Biochemist: The target is a DUF538 family protein from Pentapetalae, possibly a single domain of it.

Its sequence is: MAEKEGAIVKKGHEEGLKMALSLLEEYQLPAGLLPLADVIEVGFVKTTGYMWILQTKKVEHSFKMISKLVSYGAEITGYVEKKRIKKLKGVKAKELMLWPPVGDISVDDSPTGKIHFKSLAGITKTFPVEAFAAGQKGSRGATIKLSPCGGTSSTENCKSVDNMKSDNATATEL

The starting minibinder is: NNEDEYLKYFSEKERRLIYSSRIYLREVKRHIRKNDGGISDKELRKRLRKTLEDTQDHGDVPSEDQIDFVIDKVMNQ

A model of the two together, with the target as the first chain:
Amino acid sequence: MAEKEGAIVKKGHEEGLKMALSLLEEYQLPAGLLPLADVIEVGFVKTTGYMWILQTKKVEHSFKMISKLVSYGAEITGYVEKKRIKKLKGVKAKELMLWPPVGDISVDDSPTGKIHFKSLAGITKTFPVEAFAAGQKGSRGATIKLSPCGGTSSTENCKSVDNMKSDNATATEL
Amino acid sequence: NNEDEYLKYFSEKERRLIYSSRIYLREVKRHIRKNDGGISDKELRKRLRKTLEDTQDHGDVPSEDQIDFVIDKVMNQ
């Protein structure tokens, strides 16, 4: 039996991204965890939690709060459950010159505000969950990182959702 | 970090790749042994090789000789 049997499938960037964000919210995962770009389709099998995401090409995203560069491949798959994605494929986090694959992401149940990334080799790195909040700018939109904005004047808030709410802290990237 | 005779003929990029691999595999070895203290050296080498192979999708990969070198160094510390 194919893993995709019984899936809800959304095609195209707007509908696919909307579904991916809805899944993150439903399963209590941070909205910025999957900074997708040109989504081709997203599928989800509610009975098993199997999810797949196709995008046109690999995306490298910098989570600036934690100084981490994460790669999101053209195909991402995993099994989603409350506060966790298991058997994750297509996501890699840079360590020095290497790109270890991430196999598991989980959020604590307690008020600690922590999220855990576990590599396929079993090594776990822990970060504050707010590093993955919606509206965090990565290298994708970074035009000028040393913006002359003069400090706390907020940067522009690029969001992956189509409703242009400025979250704003980010305009750029890179 | 101590360089040795093997490394002096490699480019700076290759030496950095070897260095990154040794640091990462040292951490992986510690993790594996903590969770399976009875693991054989043969099985540990196999897992360390698989780990480096799994990181190869981004273009900068050690050669087979470099992988052997890194694993030998990690196993002999």

Structural biologist: Every structure and binding effect we discuss is computed, not measured.

Biochemist: What does Asn35→Lys do in the binder's second helix?

Structural biologist: Asn35 has no lasting contact with the target. The candidate comes out level with the parent, the best design so far, and is not kept. Lysine finds no partner either, so the added charge probably has little to act on.

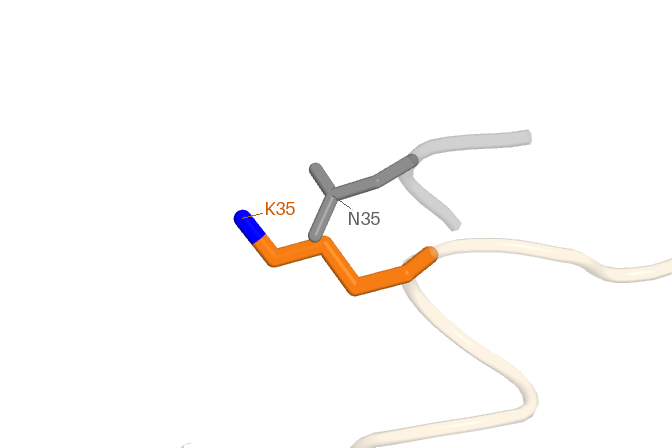
Asn35→Lys, with no target residue near enough to draw; close-ups show old side chains in gray, new ones in orange and target residues in blue. In every panel, a dashed line is a polar contact in that particular model; the discussion ignores those that don't recur across predictions.

Biochemist: And Thr55→Ala, in the third helix?

Structural biologist: Thr55 rests against the target's Trp99 and Pro100, in an exposed loop. The calculation strongly disfavors the mutation and gives no reliable placement for the binder. Trimming threonine to a methyl group may remove packing this parent depends on.

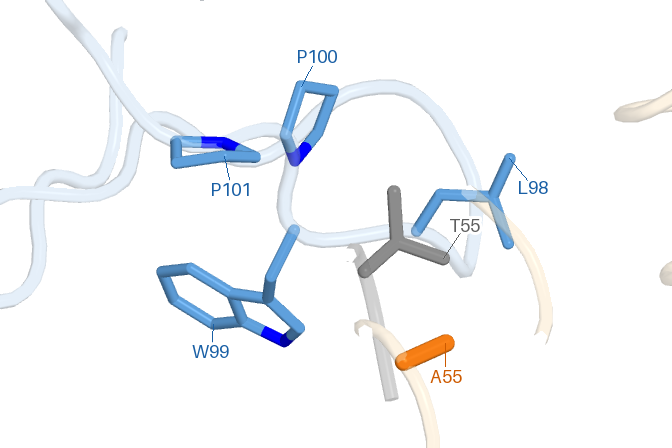
Thr55→Ala laid onto the parent's pose, with target Leu98, Trp99, Pro100 and Pro101.

Biochemist: What about Thr51→His, one turn earlier?

Structural biologist: Thr51 only grazes the target's Ala121. This candidate falls far behind in the prediction. With no trustworthy pose there are no new contacts to read, but a broad, polar ring may fit poorly at that spot.

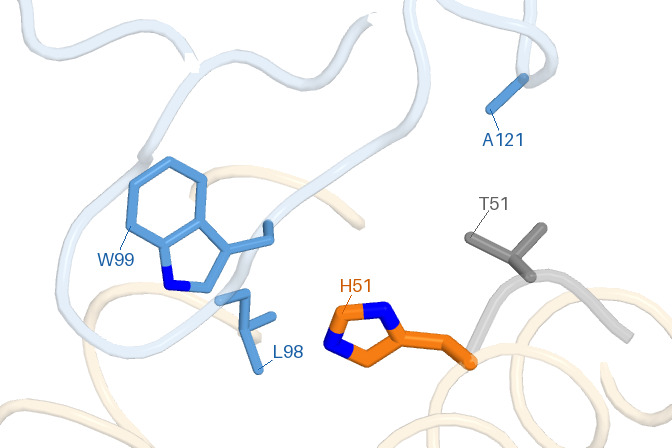
Thr51→His laid onto the parent's pose, with target Leu98, Trp99 and Ala121.

Biochemist: How does Val28→Pro fare?

Structural biologist: Val28, in the second helix, leans on the target's Ala121. The mutation is disfavored by the calculation. Proline touches target Ile123 instead, but it lacks the backbone NH that a helix uses for hydrogen bonding, so it probably strains this stretch.

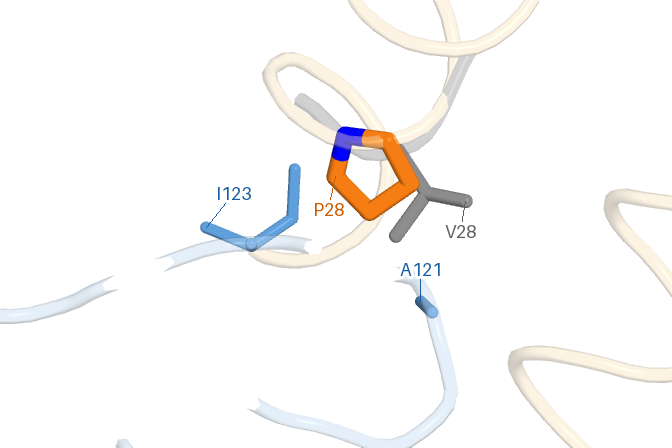
Val28→Pro, with target Ala121 and Ile123.

Biochemist: Suppose both threonines change, in Thr51→Ile + Thr55→Ser?

Structural biologist: They lie by the target's Ala121 and its Trp99 and Pro100, respectively. The prediction is about even, so the parent stays. Ile51 settles against Ala121, while Ser55 keeps Pro100 and makes a backbone-to-backbone hydrogen bond with Trp99. Binder Leu52 also reaches target Leu98. Gains and losses may cancel, but the pair shows that position 51 can accept a larger nonpolar side chain.

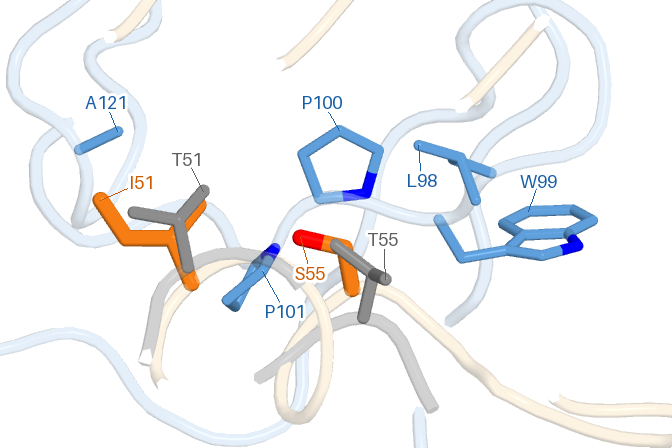
Thr51→Ile + Thr55→Ser, with target Leu98, Trp99, Pro100, Pro101 and Ala121.

Biochemist: What happens with His31→Asn + Thr51→His?

Structural biologist: His31, in the second helix, lies against the target's strand residues Gly122 and Ile123 and hydrogen-bonds to the Gly122 backbone. Thr51 skims Ala121. The pair comes out far behind, with no dependable pose. His51 did that alone, so we learn little about Asn31.

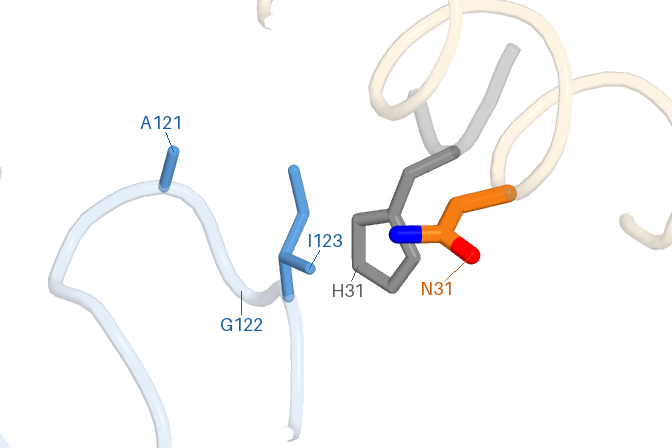
His31→Asn laid onto the parent's pose, with target Ala121, Gly122 and Ile123.

Biochemist: And Ser21→Ile + Thr55→Ala?

Structural biologist: Ser21, in the second helix, just brushes the target's Leu98, and Thr55 meets Trp99 and Pro100. The calculation favors this candidate, which becomes the parent. Ile21 now nestles against Leu98, as does binder Leu52. Ala55 touches Pro100, and its backbone hydrogen-bonds to that of Trp99. Since Ala55 alone fared so poorly, Ile21 makes the difference here, probably by supplying a hydrophobic anchor while the small alanine lets the backbones meet.

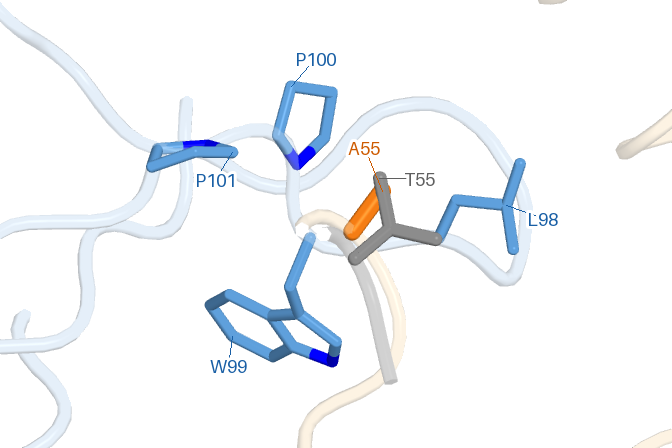
Thr55→Ala in the double mutant, with target Leu98, Trp99, Pro100 and Pro101.

Biochemist: From that parent, what does Leu17→Val do?

Structural biologist: Leu17, in the second helix, sits against the target's Met97. Valine comes out behind in the prediction. It still touches Met97, but binder Lys13 no longer does. A shorter side chain that also suits helices less well probably covers the methionine less effectively.

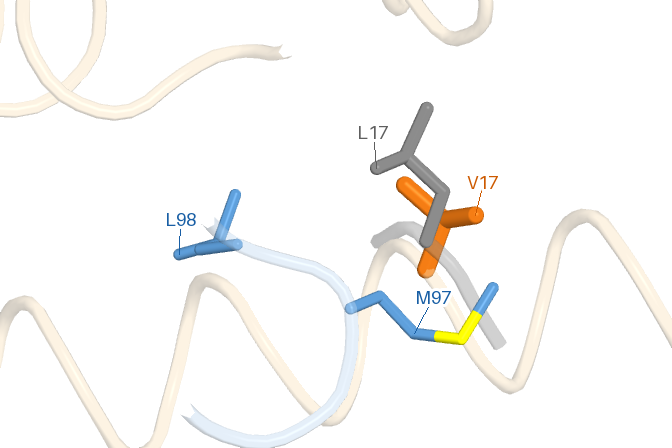
Leu17→Val, with target Met97 and Leu98.

Biochemist: How about Arg16→Asp + Ala55→Leu?

Structural biologist: Arg16 is at the fringe of target Met97, and Ala55 has its Pro100 contact and backbone bond to Trp99. The pair is heavily disfavored. Asp16 meets Met97 and Leu55 meets Leu98 and Pro100, but the backbone bond disappears. The binder's Lys13, Leu52 and Asp54 lose their contacts with Met97, Leu98 and Pro101, despite gains at its Ser20, His31 and His58. Leucine may wedge the helix away, though the charge reversal could also contribute.

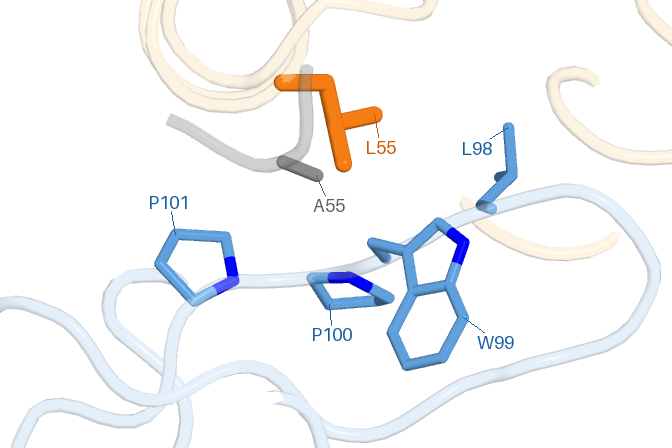
Ala55→Leu with the old binder laid onto the new pose, beside target Leu98, Trp99, Pro100 and Pro101.

Biochemist: What do you see for Glu27→Tyr + Gln56→Tyr?

Structural biologist: Glu27, in the second helix, forms a salt bridge with the target's Lys125 and lies along Ile123. Gln56, in a binder loop, scarcely reaches target Lys92. The prediction puts this candidate well behind the parent. Tyr56 gains a hydrogen bond to Lys92 involving backbone, but Tyr27 has no salt bridge and hardly meets Ile123, which binder His31 also lets go. Losing the charge pair is a plausible cause, although neither mutation is seen alone.

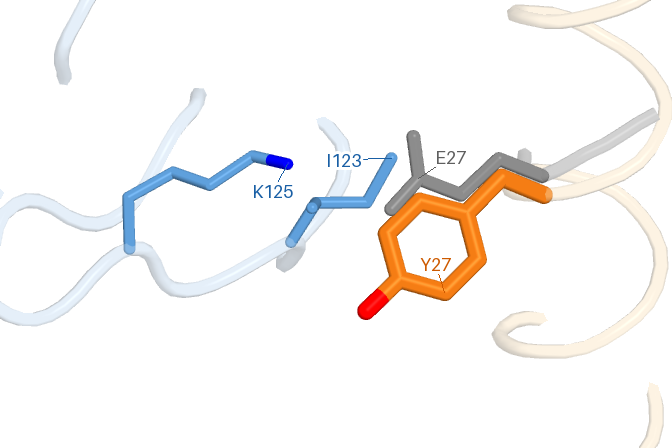
Glu27→Tyr, with target Ile123 and Lys125.

Biochemist: And His58→Pro, in that same binder loop?

Structural biologist: In this parent, His58 makes only glancing contact with the target's Lys58. The candidate comes out ahead and is the new parent. Proline has no steady target contact itself, but binder Asp60 now reaches Met97, and His31 recovers its hydrogen bond to the Gly122 backbone. The benefit looks indirect: proline restricts backbone motion and may hold the loop in a useful shape.

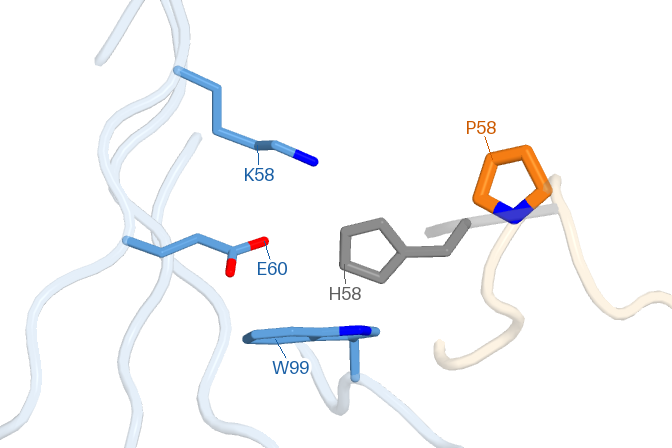
His58→Pro, with target Lys58, Glu60 and Trp99.

Biochemist: What about Leu17→Glu + Thr51→Asp?

Structural biologist: Leu17 covers the target's Met97, and Thr51 lightly touches Ala121. The calculation disfavors the pair by a wide margin. Both new residues contact those same partners, while the binder's Asp57 loses Trp99 and Asp60 loses Met97. Carboxylates give up favorable interactions with water when pressed against nonpolar groups, so either mutation could be costly.

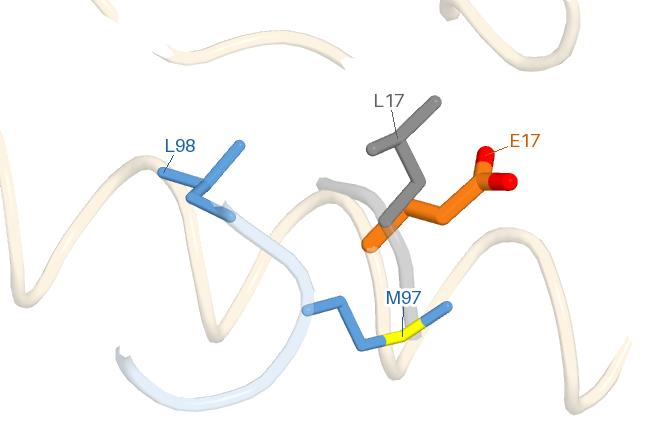
Leu17→Glu, with target Met97 and Leu98.

Biochemist: Where does Ile21→Ser + Asn35→Lys land?

Structural biologist: Ile21 is seated against target Leu98, while Asn35 has no regular partner. This one lands behind the parent in the prediction. Ser21 makes only faint contact with Leu98, and Lys35 still engages nothing. Binder Tyr19 and Asp60 also slip off Leu96 and Met97. Lys35 made no difference earlier, so losing the isoleucine is the likely cause.

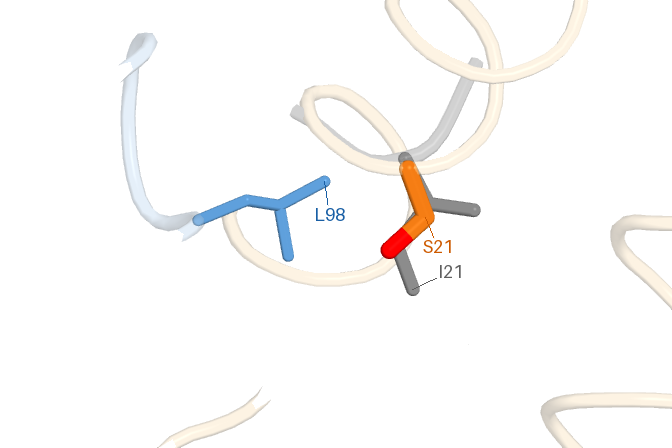
Ile21→Ser, with target Leu98.

Biochemist: And Ala55→Phe?

Structural biologist: Ala55 adjoins the target's Pro100 and bonds to the Trp99 backbone. Phenylalanine is strongly disfavored by the calculation. Its ring touches everything from Leu98 to Pro101, but the backbone bond goes and the pose shifts. Binder Ser20 and Asp54 pick up Leu98 and Leu120, while Lys13 and Leu17 leave Met97, and Tyr19 leaves Leu96. As suspected with leucine, bulk here seems to displace the binder, so more contacts at one residue can mean a poorer fit overall.

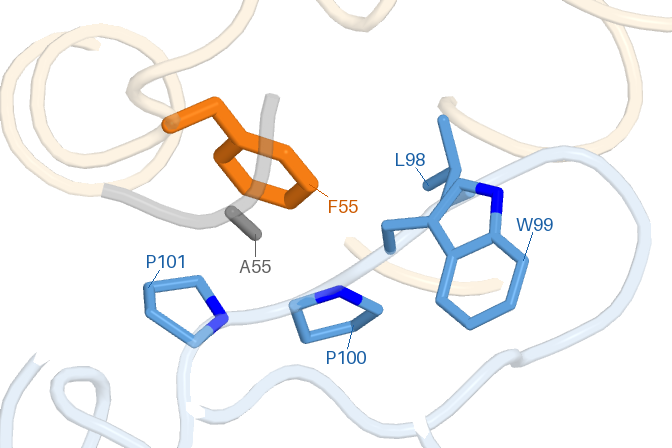
Ala55→Phe with the old binder laid onto the new pose, beside target Leu98, Trp99, Pro100 and Pro101.

Biochemist: What does Ser20→Asp + Ile23→Ala do to the second helix's contacts?

Structural biologist: Ser20 fits against the target's Leu96 and Met97 and hydrogen-bonds to the Met97 backbone. Ile23 also rests on Leu96. The candidate comes out behind. Asp20 keeps the serine's contacts, including the bond, but Ala23 and binder Tyr19 both lose Leu96. Uncovering that leucine may explain the result, though the new charge could matter too.

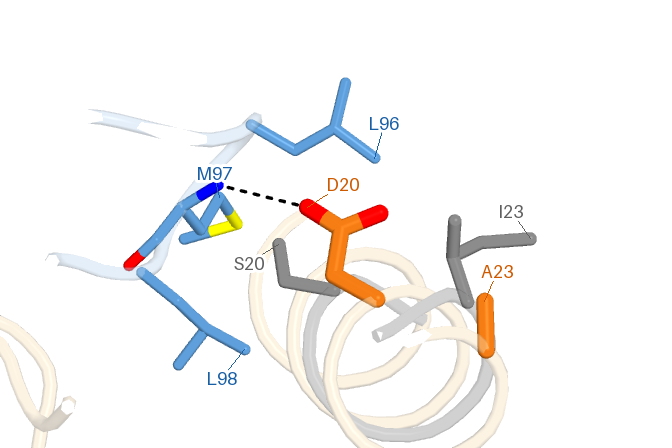
Ser20→Asp + Ile23→Ala, with target Leu96, Met97 and Leu98.

Biochemist: And Ser20→Val + Ile23→Val?

Structural biologist: Again both residues start on target Leu96, with Ser20 also bonded to Met97. This pair trails far behind in the prediction. Val20 touches Leu96 and Leu98 but has no hydroxyl for the hydrogen bond, and Val23 makes no steady contact. Binder Arg16 gains Met97, yet Tyr19 loses Leu96, Val28 loses Ile123, and the Glu27 salt bridge to target Lys125 breaks. The larger drop suggests that a polar residue at 20 helps position the helix, though position 23 differs too.

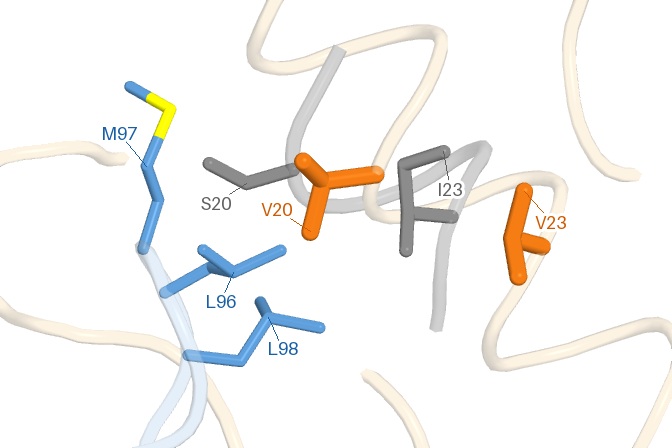
Ser20→Val + Ile23→Val, with target Leu96, Met97 and Leu98.

Biochemist: What about Asp54→Glu + Asp57→Asn?

Structural biologist: Asp54, in the third helix, touches the target's Pro101, and Asp57, in the following loop, touches Trp99. The calculation finds little to choose between candidate and parent, so the parent stays. Both contacts persist, suggesting that they depend little on exact length at 54 or charge at 57.

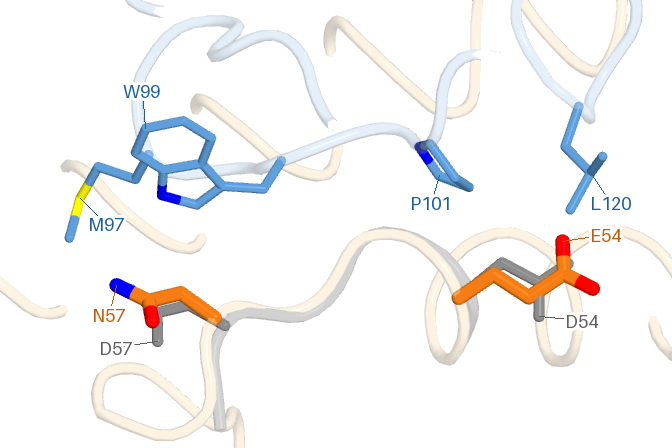
Asp54→Glu + Asp57→Asn, with target Met97, Trp99, Pro101 and Leu120.

Biochemist: Which design is best overall?

Structural biologist: The one carrying Ser21→Ile + Thr55→Ala + His58→Pro. It comes out far ahead of the start in the prediction, with a confidently modelled interface.

Its sequence is: NNEDEYLKYFSEKERRLIYSIRIYLREVKRHIRKNDGGISDKELRKRLRKTLEDAQDPGDVPSEDQIDFVIDKVMNQ

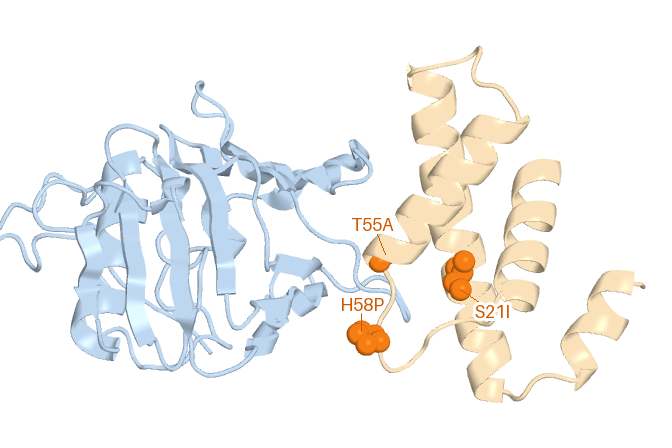
The final complex, with the target pale blue, the binder pale orange and the side chains that differ from the start as orange spheres.

Biochemist: So what does this target want from a binder?

Structural biologist: The predictions favor nonpolar cover for its loop from Leu96 to Pro101. The binder provides that with Leu17 on Met97, Tyr19 and Ile23 on Leu96, and Ile21, Tyr24 and Leu52 on Leu98. Two hydrogen bonds to the loop's backbone appear to set the position: one from the small, polar Ser20 to Met97, the other from the backbone of Ala55 to Trp99. That alanine is favored only in the company of Ile21. On the neighboring strands, Glu27 pairs with target Lys125, His31 bonds to Gly122, and Val28 meets Ile123. Proline is favored in the binder's loop at 58, while positions 35, 54 and 57 tolerate the polar swaps tried.

The predictions argue against bulk at 55, histidine at 51, proline in the helix at 28, and shortening the hydrophobic residues at 17 and 21. Less certainly, because the evidence comes from paired mutations, they also disfavor shortening 23, placing acids at 17 and 51, and giving up the hydrogen bond at 20 or the salt bridge at 27.